# Shaping a helical minibinder against a heavy-metal-associated domain

The target is a heavy-metal-associated domain-containing protein from the DPANN group, possibly a single domain of it.

Target sequence: MKKIELNIKGMHCKSCVMVIKDALTEHEGIKDAEVDLKKGKATVLYDEKLIDAAKIENIISKEGYEAKLLK

Starting binder: SRRALRRRLRELARLIRRVADLGRELRARRRELQRMGGGSSGAIRRELAEVAHQIRVNSAIHRMLRRRHAAVAAALRQ

The predicted pose of the binder on its target:
């Protein structure tokens, strides 16, 4: 299991948070996703054998938000 | 698989309900702000504009989720 953080731009309401969490948890390998609307950040716990950080970034981007990995 | 599609349909239905609930809360907040001043105060005008933007985003998400739900329902009928 690994944990990563991402900066997310374009979240304007709580519905945005709900959509991002749903999109992430739909994928195999995502164990948990926390999204902070005010800080514009997501924290994702994932199984690195099933999914990688680049895919996680892409999932969020496909929903129409700008996502950038933090270290 | 049909079981995965049914699970996804239920998940989308739950999400749609949550987004609809938020929309009702936002519209109630807008009505409250309108009663307080109707835009004559600068602070109230700014809050009304912010809530209006949040309502537009919420409505767009609601419509998008309904389209996804319909697509999954159609796939189950095939």
């Amino acid at each position: 299991m690994k944990k990563i953080e991402l900066n997310i731009k374009g979240m304007h309401c709580k519905s945005c948070v709900m959509v991002i969490k749903d999109a992430l948890t739909e994928h195999e390998g995502i164990k948990d996703a926390e999204v902070d609307l005010k800080k514009g950040k997501a924290t994702v716990l994932y199984d690195e054998k099933l999914i990688d950080a680049a895919k996680i970034e892409n999932i969020i981007s496909k929903e129409g938000y700008e996502a950038k990995l933090l270290k | 698989s049909r079981r995965a599609l049914r699970r996804r349909l239920r998940e989308l239905a739950r999400l749609i309900r949550r987004v609809a609930d938020l929309g009702r809360e936002l519209r109630a907040r807008r009505r409250e702000l309108q009663r307080m001043g109707g835009g004559s105060s600068g602070a109230i005008r700014r809050e009304l504009a912010e809530v209006a933007h949040q309502i537009r985003v919420n409505s767009a998400i609601h419509r998008m989720l309904r389209r996804r739900h319909a697509a999954v329902a159609a796939a189950l009928r095939q």

All structures here are models, and every effect on binding is a computed estimate that has not been tested at the bench.

The 78-residue binder meets the target with two helices. On the first, R8 forms salt bridges with target D22 and E26, L15 and R18 lie against target M18, and V19 and L22 cover target S15. On the second, H53, Q54 and V57 meet the target loop carrying H12 and C13. Farther along, I61 rests on target S15, C16 and V19, M64 also touches target V19, and R68 pairs with target E63. Mutations always refer to the binder.

## 1. R8E+R18G

R8E+R18G gives a large predicted loss against the starting design, and the variant cannot be placed reliably on the target. Glutamate puts a negative charge where R8 pairs with target D22 and E26, which probably turns attraction into repulsion. Glycine removes the side chain lying on target M18 and may also loosen the helix.

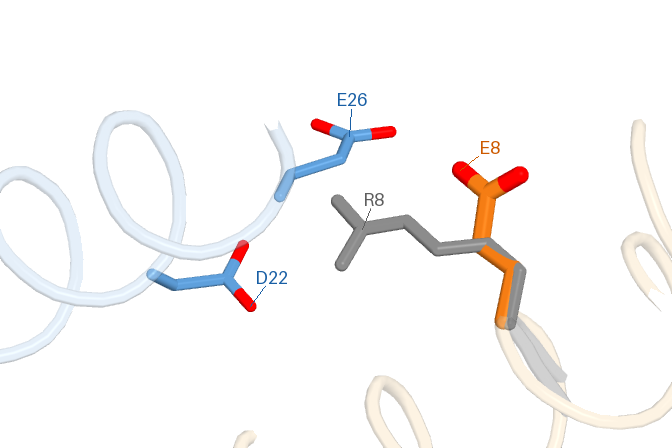
R8E overlaid on the earlier pose, with the old side chain gray, the new one orange, and target D22 and E26 blue. These views use one predicted model apiece and draw its polar contacts as dashes; the text counts only contacts that most of the models share.

## 2. R18H+R68L

R18H+R68L is predicted to weaken binding severely. No dependable complex emerges, so we can only reason from the starting contacts. Leucine cannot replace the salt bridge from R68 to target E63, and histidine may fit target M18 less well than the long, flexible arginine does.

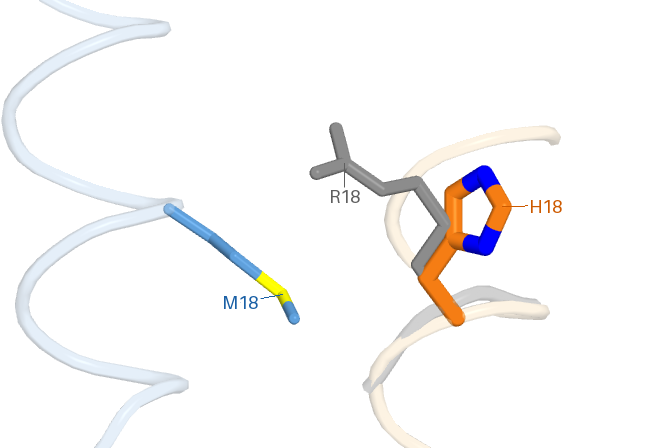
R18H beside target M18, superimposed on the earlier pose.

## 3. R8Q+R18M+R68A

With R8Q+R18M+R68A, the design is a far poorer predicted binder, and its placement is uncertain. Methionine seems a reasonable neighbor for target M18, so I suspect the other mutations, which remove the positive partners of target D22, E26 and E63 all at once.

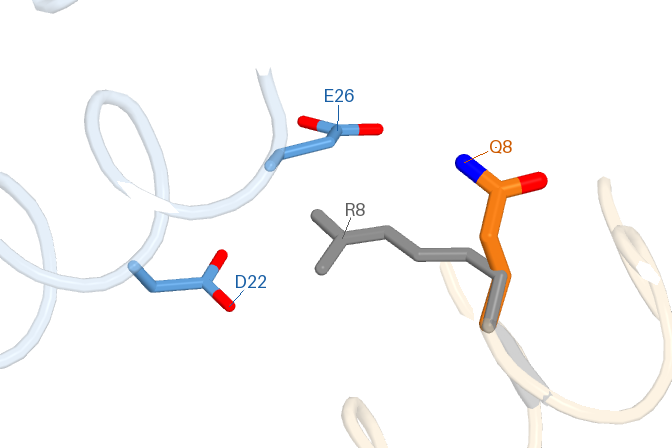
R8Q near target D22 and E26, laid onto the earlier pose.

## 4. R8K+V19F

The pair R8K+V19F is predicted to be very harmful, leaving no well-defined binding mode. Lysine keeps the charge facing target D22 and E26 but lacks arginine's reach and broad hydrogen-bonding head. Phenylalanine may be too bulky where binder V19 meets target S15. Either could be responsible.

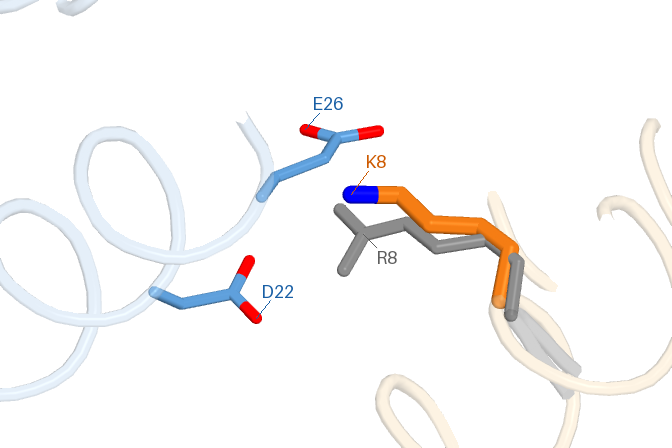
R8K overlaid on the earlier pose, with target D22 and E26.

## 5. R8L+L15K+R18K

A large predicted loss follows from R8L+L15K+R18K, with no trustworthy arrangement of the chains. Leucine cannot make the salt bridges of R8, while lysines replace L15, which lies on target M18 and D22, and R18, also on target M18. Positive charge at position 15 apparently does not rescue this combination.

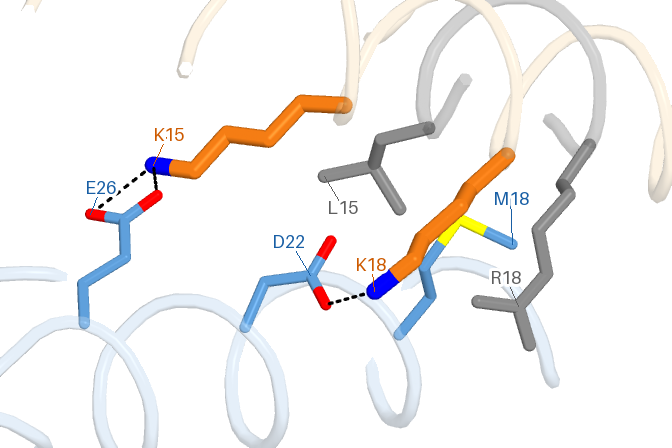
L15K and R18K with target M18, D22 and E26.

## 6. H53S+V57F

H53S+V57F is predicted to weaken binding. H53 rests on target H12, whereas the shorter serine makes no lasting contact. F57 keeps valine's contact with target C13 and also reaches H12. The ring may be an inadequate substitute for packing from position 53, or may itself fit awkwardly against the loop.

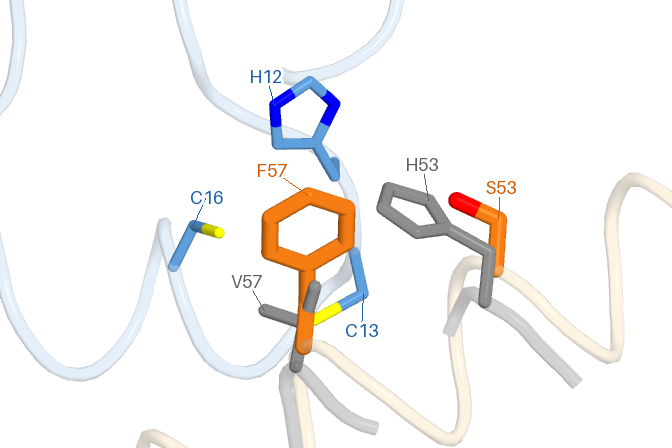
V57F and H53S with target H12, C13 and C16.

## 7. H53L+N58D

H53L+N58D brings a predicted gain and becomes the current lead, so both mutations carry forward. Leucine keeps the contact with target H12, offering its ring a nonpolar surface. N58 only grazes target C13 and S15, while D58 packs against S15 and hydrogen-bonds to it, as suits a carboxylate beside a serine. Either mutation could supply the gain, which comes even though binder E11 now sits near the like-charged target D22.

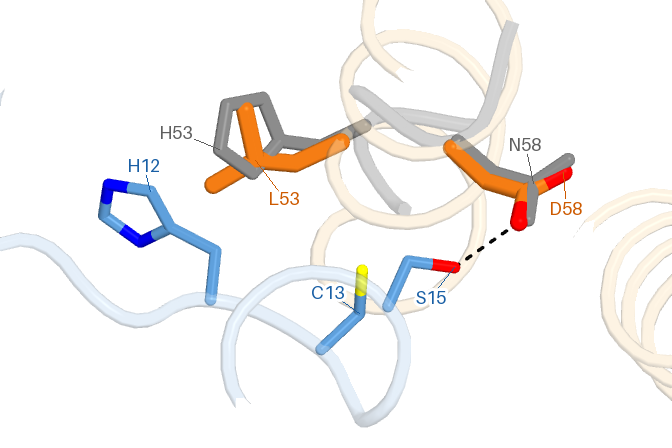
N58D and H53L with target H12, C13 and S15.

## 8. R18Q+L53H

R18Q+L53H makes a poorer predicted binder than the current lead. Q18 still touches target M18 and H53 still touches target H12, but binder V57 loses the contact with H12 that it has in the lead. Leucine may organize this corner better than histidine, although the change at position 18 could also contribute.

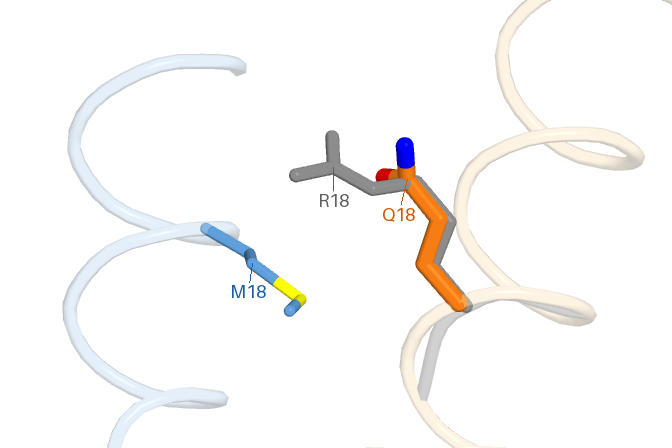
R18Q against target M18.

## 9. L15D+Q54Y+M64K

L15D+Q54Y+M64K is predicted to weaken binding sharply, and the binder finds no convincing position. Aspartate brings negative charge to where leucine lies on target M18 and D22. Tyrosine is unlikely to reproduce the lead's hydrogen bond from Q54 to the backbone of target H12, and lysine puts a charge where methionine covers the nonpolar target V19.

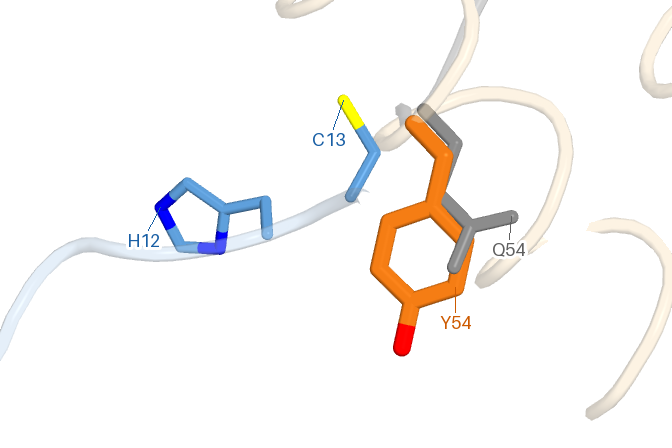
Q54Y superimposed on the earlier pose, beside target H12 and C13.

## 10. L15G+L53H+Q54I

For L15G+L53H+Q54I the predicted loss is large, and the geometry of the complex is unresolved. Glycine leaves nothing to cover target M18 and D22, and isoleucine's side chain cannot hydrogen-bond to the backbone of target H12. Histidine also replaces the leucine on H12, though the starting design docks with that histidine, making it a less likely sole cause.

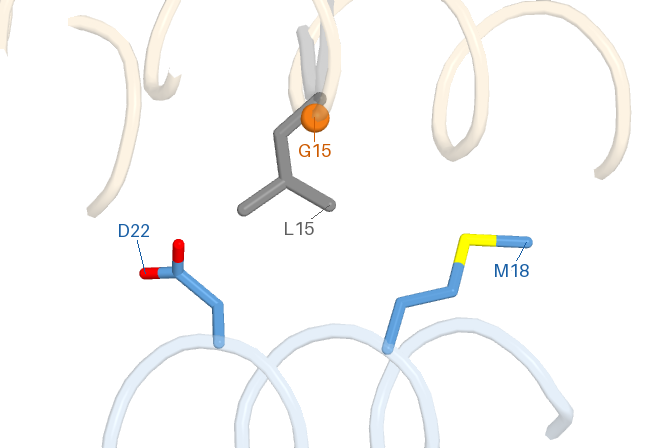
L15G laid onto the earlier pose, with target M18 and D22.

## 11. V19M+R68K

V19M+R68K is predicted to be strongly harmful, and yields no reliable docking. Both mutations preserve chemical class, which points toward shape. Methionine may crowd target S15 where the compact valine fits, and lysine may not engage target E63 as arginine does. Their effects cannot be separated here.

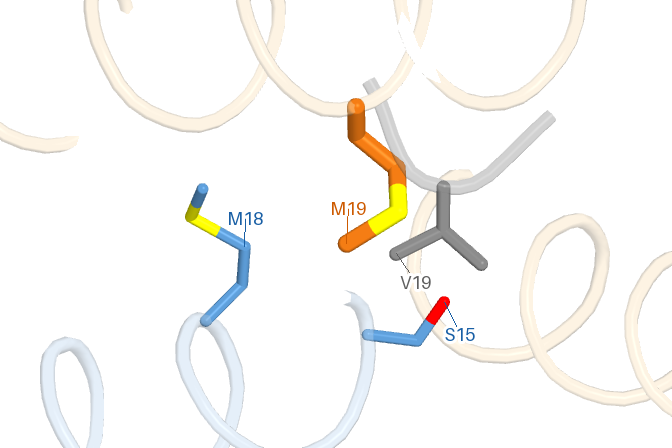
Binder V19M with target S15 and M18.

## 12. V19A+D58S+R68W

The design carrying V19A+D58S+R68W is a much poorer predicted binder, without a settled orientation. Alanine and serine shorten side chains that meet target S15, probably costing packing and the D58 hydrogen bond. Tryptophan replaces the charged partner of target E63 with a bulky neutral ring.

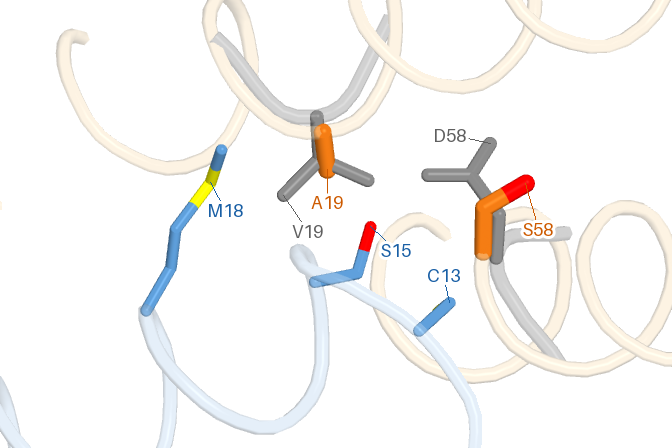
D58S and V19A overlaid on the earlier pose, with target C13, S15 and M18.

## 13. L53Q+D58F

L53Q+D58F produces a steep predicted loss, and its contacts cannot be assigned with confidence. Glutamine makes the surface facing target H12 more polar. Phenylalanine gives up the hydrogen bond to target S15 and may simply be too large for the space that aspartate occupies.

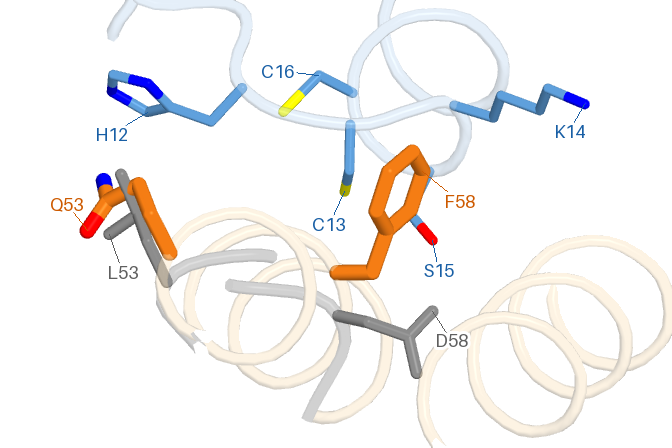
D58F and L53Q placed on the earlier pose, with target H12 through C16.

## 14. S40G+I44V+D58N

S40G+I44V+D58N is predicted to be harmless but no real help, so the current lead stays. Position 40 in the binder's loop and position 44 in its second helix make no persistent target contact before or after. N58 loses the hydrogen bond to target S15, and R8 loses its packing against target E26, while the unfavorable approach of E11 to target D22 disappears.

These effects may cancel, or the hydrogen bond may be worth little. The result hints that L53 matters more than D58 in design 7, without isolating it.

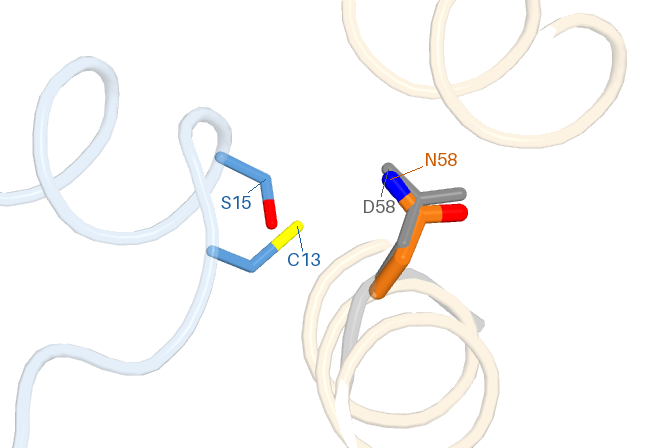
D58N beside target C13 and S15.

## 15. R14T+L22N+L26I

R14T+L22N+L26I is predicted to strengthen binding, and all three mutations pass into the current lead. Where L22 leans on target K14 and S15, asparagine makes a hydrogen bond to S15, plausibly a better match for this polar spot. I26 now just brushes target C13, position 14 has no stable target contact either way, and binder V57 loses its contact with C13. N22 is the most visible explanation, but it is not tested alone.

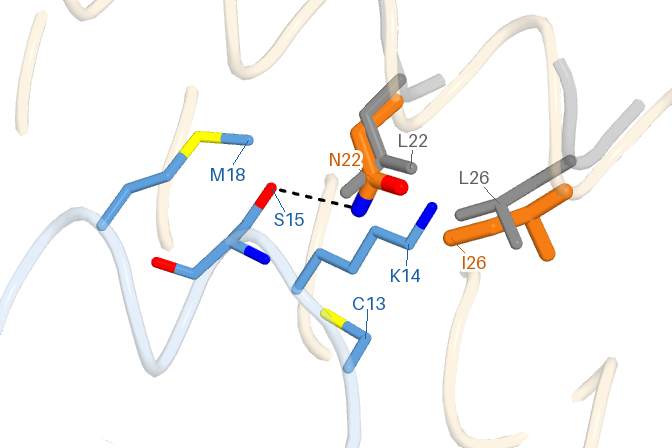
L22N and L26I with target C13, K14, S15 and M18.

## 16. L15W+R18W+N22H

Introducing L15W+R18W+N22H causes a large predicted loss, with no credible bound arrangement. Tryptophans on neighboring helical turns probably overcrowd target M18, which the slimmer leucine and arginine accommodate. Histidine may also miss the geometry of the hydrogen bond from N22 to target S15.

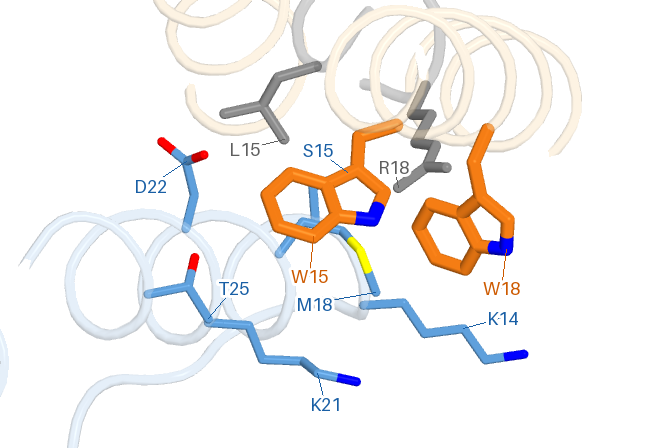
L15W and R18W with target K14, S15, M18, K21, D22 and T25.

## 17. I26V+Q54R+R68E

I26V+Q54R+R68E is predicted to be highly damaging, and the binder's position becomes uncertain. Glutamate at 68 would face target E63 with the same charge, a likely source of repulsion. Arginine may be too long to fit where Q54 meets target C13 and the H12 backbone. I26 only skims C13, so its shortening seems the lesser suspect.

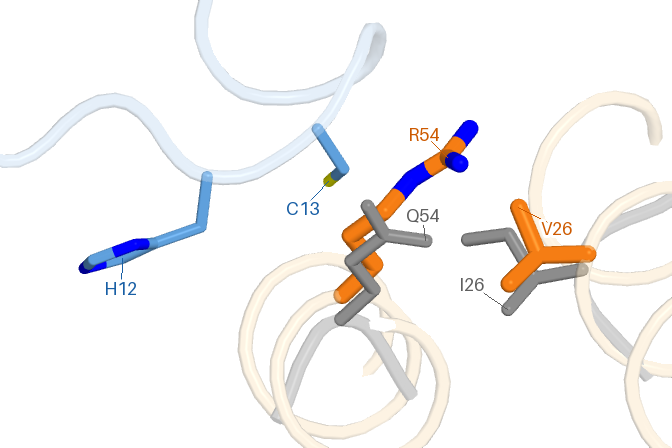
Q54R and I26V superimposed on the earlier pose, near target H12 and C13.

## 18. R18S+L53I+I61T

R18S+L53I+I61T gives a poorer predicted binder than the current lead. S18 and I53 retain their respective contacts with target M18 and H12. The clearest difference is at position 61, where isoleucine spans target S15, C16 and V19 but threonine touches only S15. Losing that nonpolar coverage is a likely cause, though the other mutations may add to it.

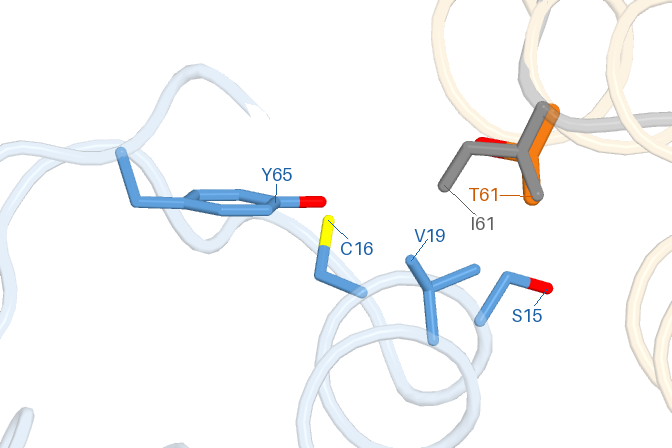
I61T with target S15, C16, V19 and Y65.

## The best design and what the target wants

Design 15 is the best overall, carrying R14T+L22N+L26I+H53L+N58D. It is a far better predicted binder than the start, with a confidently modeled interface.

Final binder: SRRALRRRLRELATLIRRVADNGREIRARRRELQRMGGGSSGAIRRELAEVALQIRVDSAIHRMLRRRHAAVAAALRQ

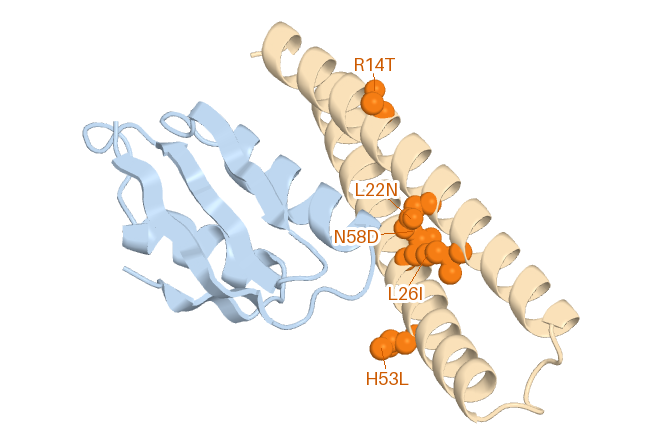
The final complex, with the target pale blue, the binder pale orange, and side chains that differ from the start as orange spheres.

The predictions favor arginine at binder positions 8 and 68, facing target D22 and E26 from one helix and E63 from the other. Every design that replaces either, even with lysine, fares far worse, although each also carries other mutations.

Along the target helix, they favor moderately sized packing groups: L15 and R18 on target M18, binder V19 on target S15, and I61 and M64 over target V19, with I61 also covering C16. Small polar side chains suit target S15, where N22 and D58 make hydrogen bonds, though asparagine at 58 appears tolerable. Binder E25 adds a salt bridge to target K14. At the target loop, the preferred arrangement has L53 and V57 against H12, with Q54 bonding to its backbone and resting on C13.

The combinations they disfavor place acids opposite the target's acidic residues, add large aromatic rings at close contacts, or shrink or charge the nonpolar side chains. Since the mutations always come in groups, these preferences are firmer as a pattern than at any single position.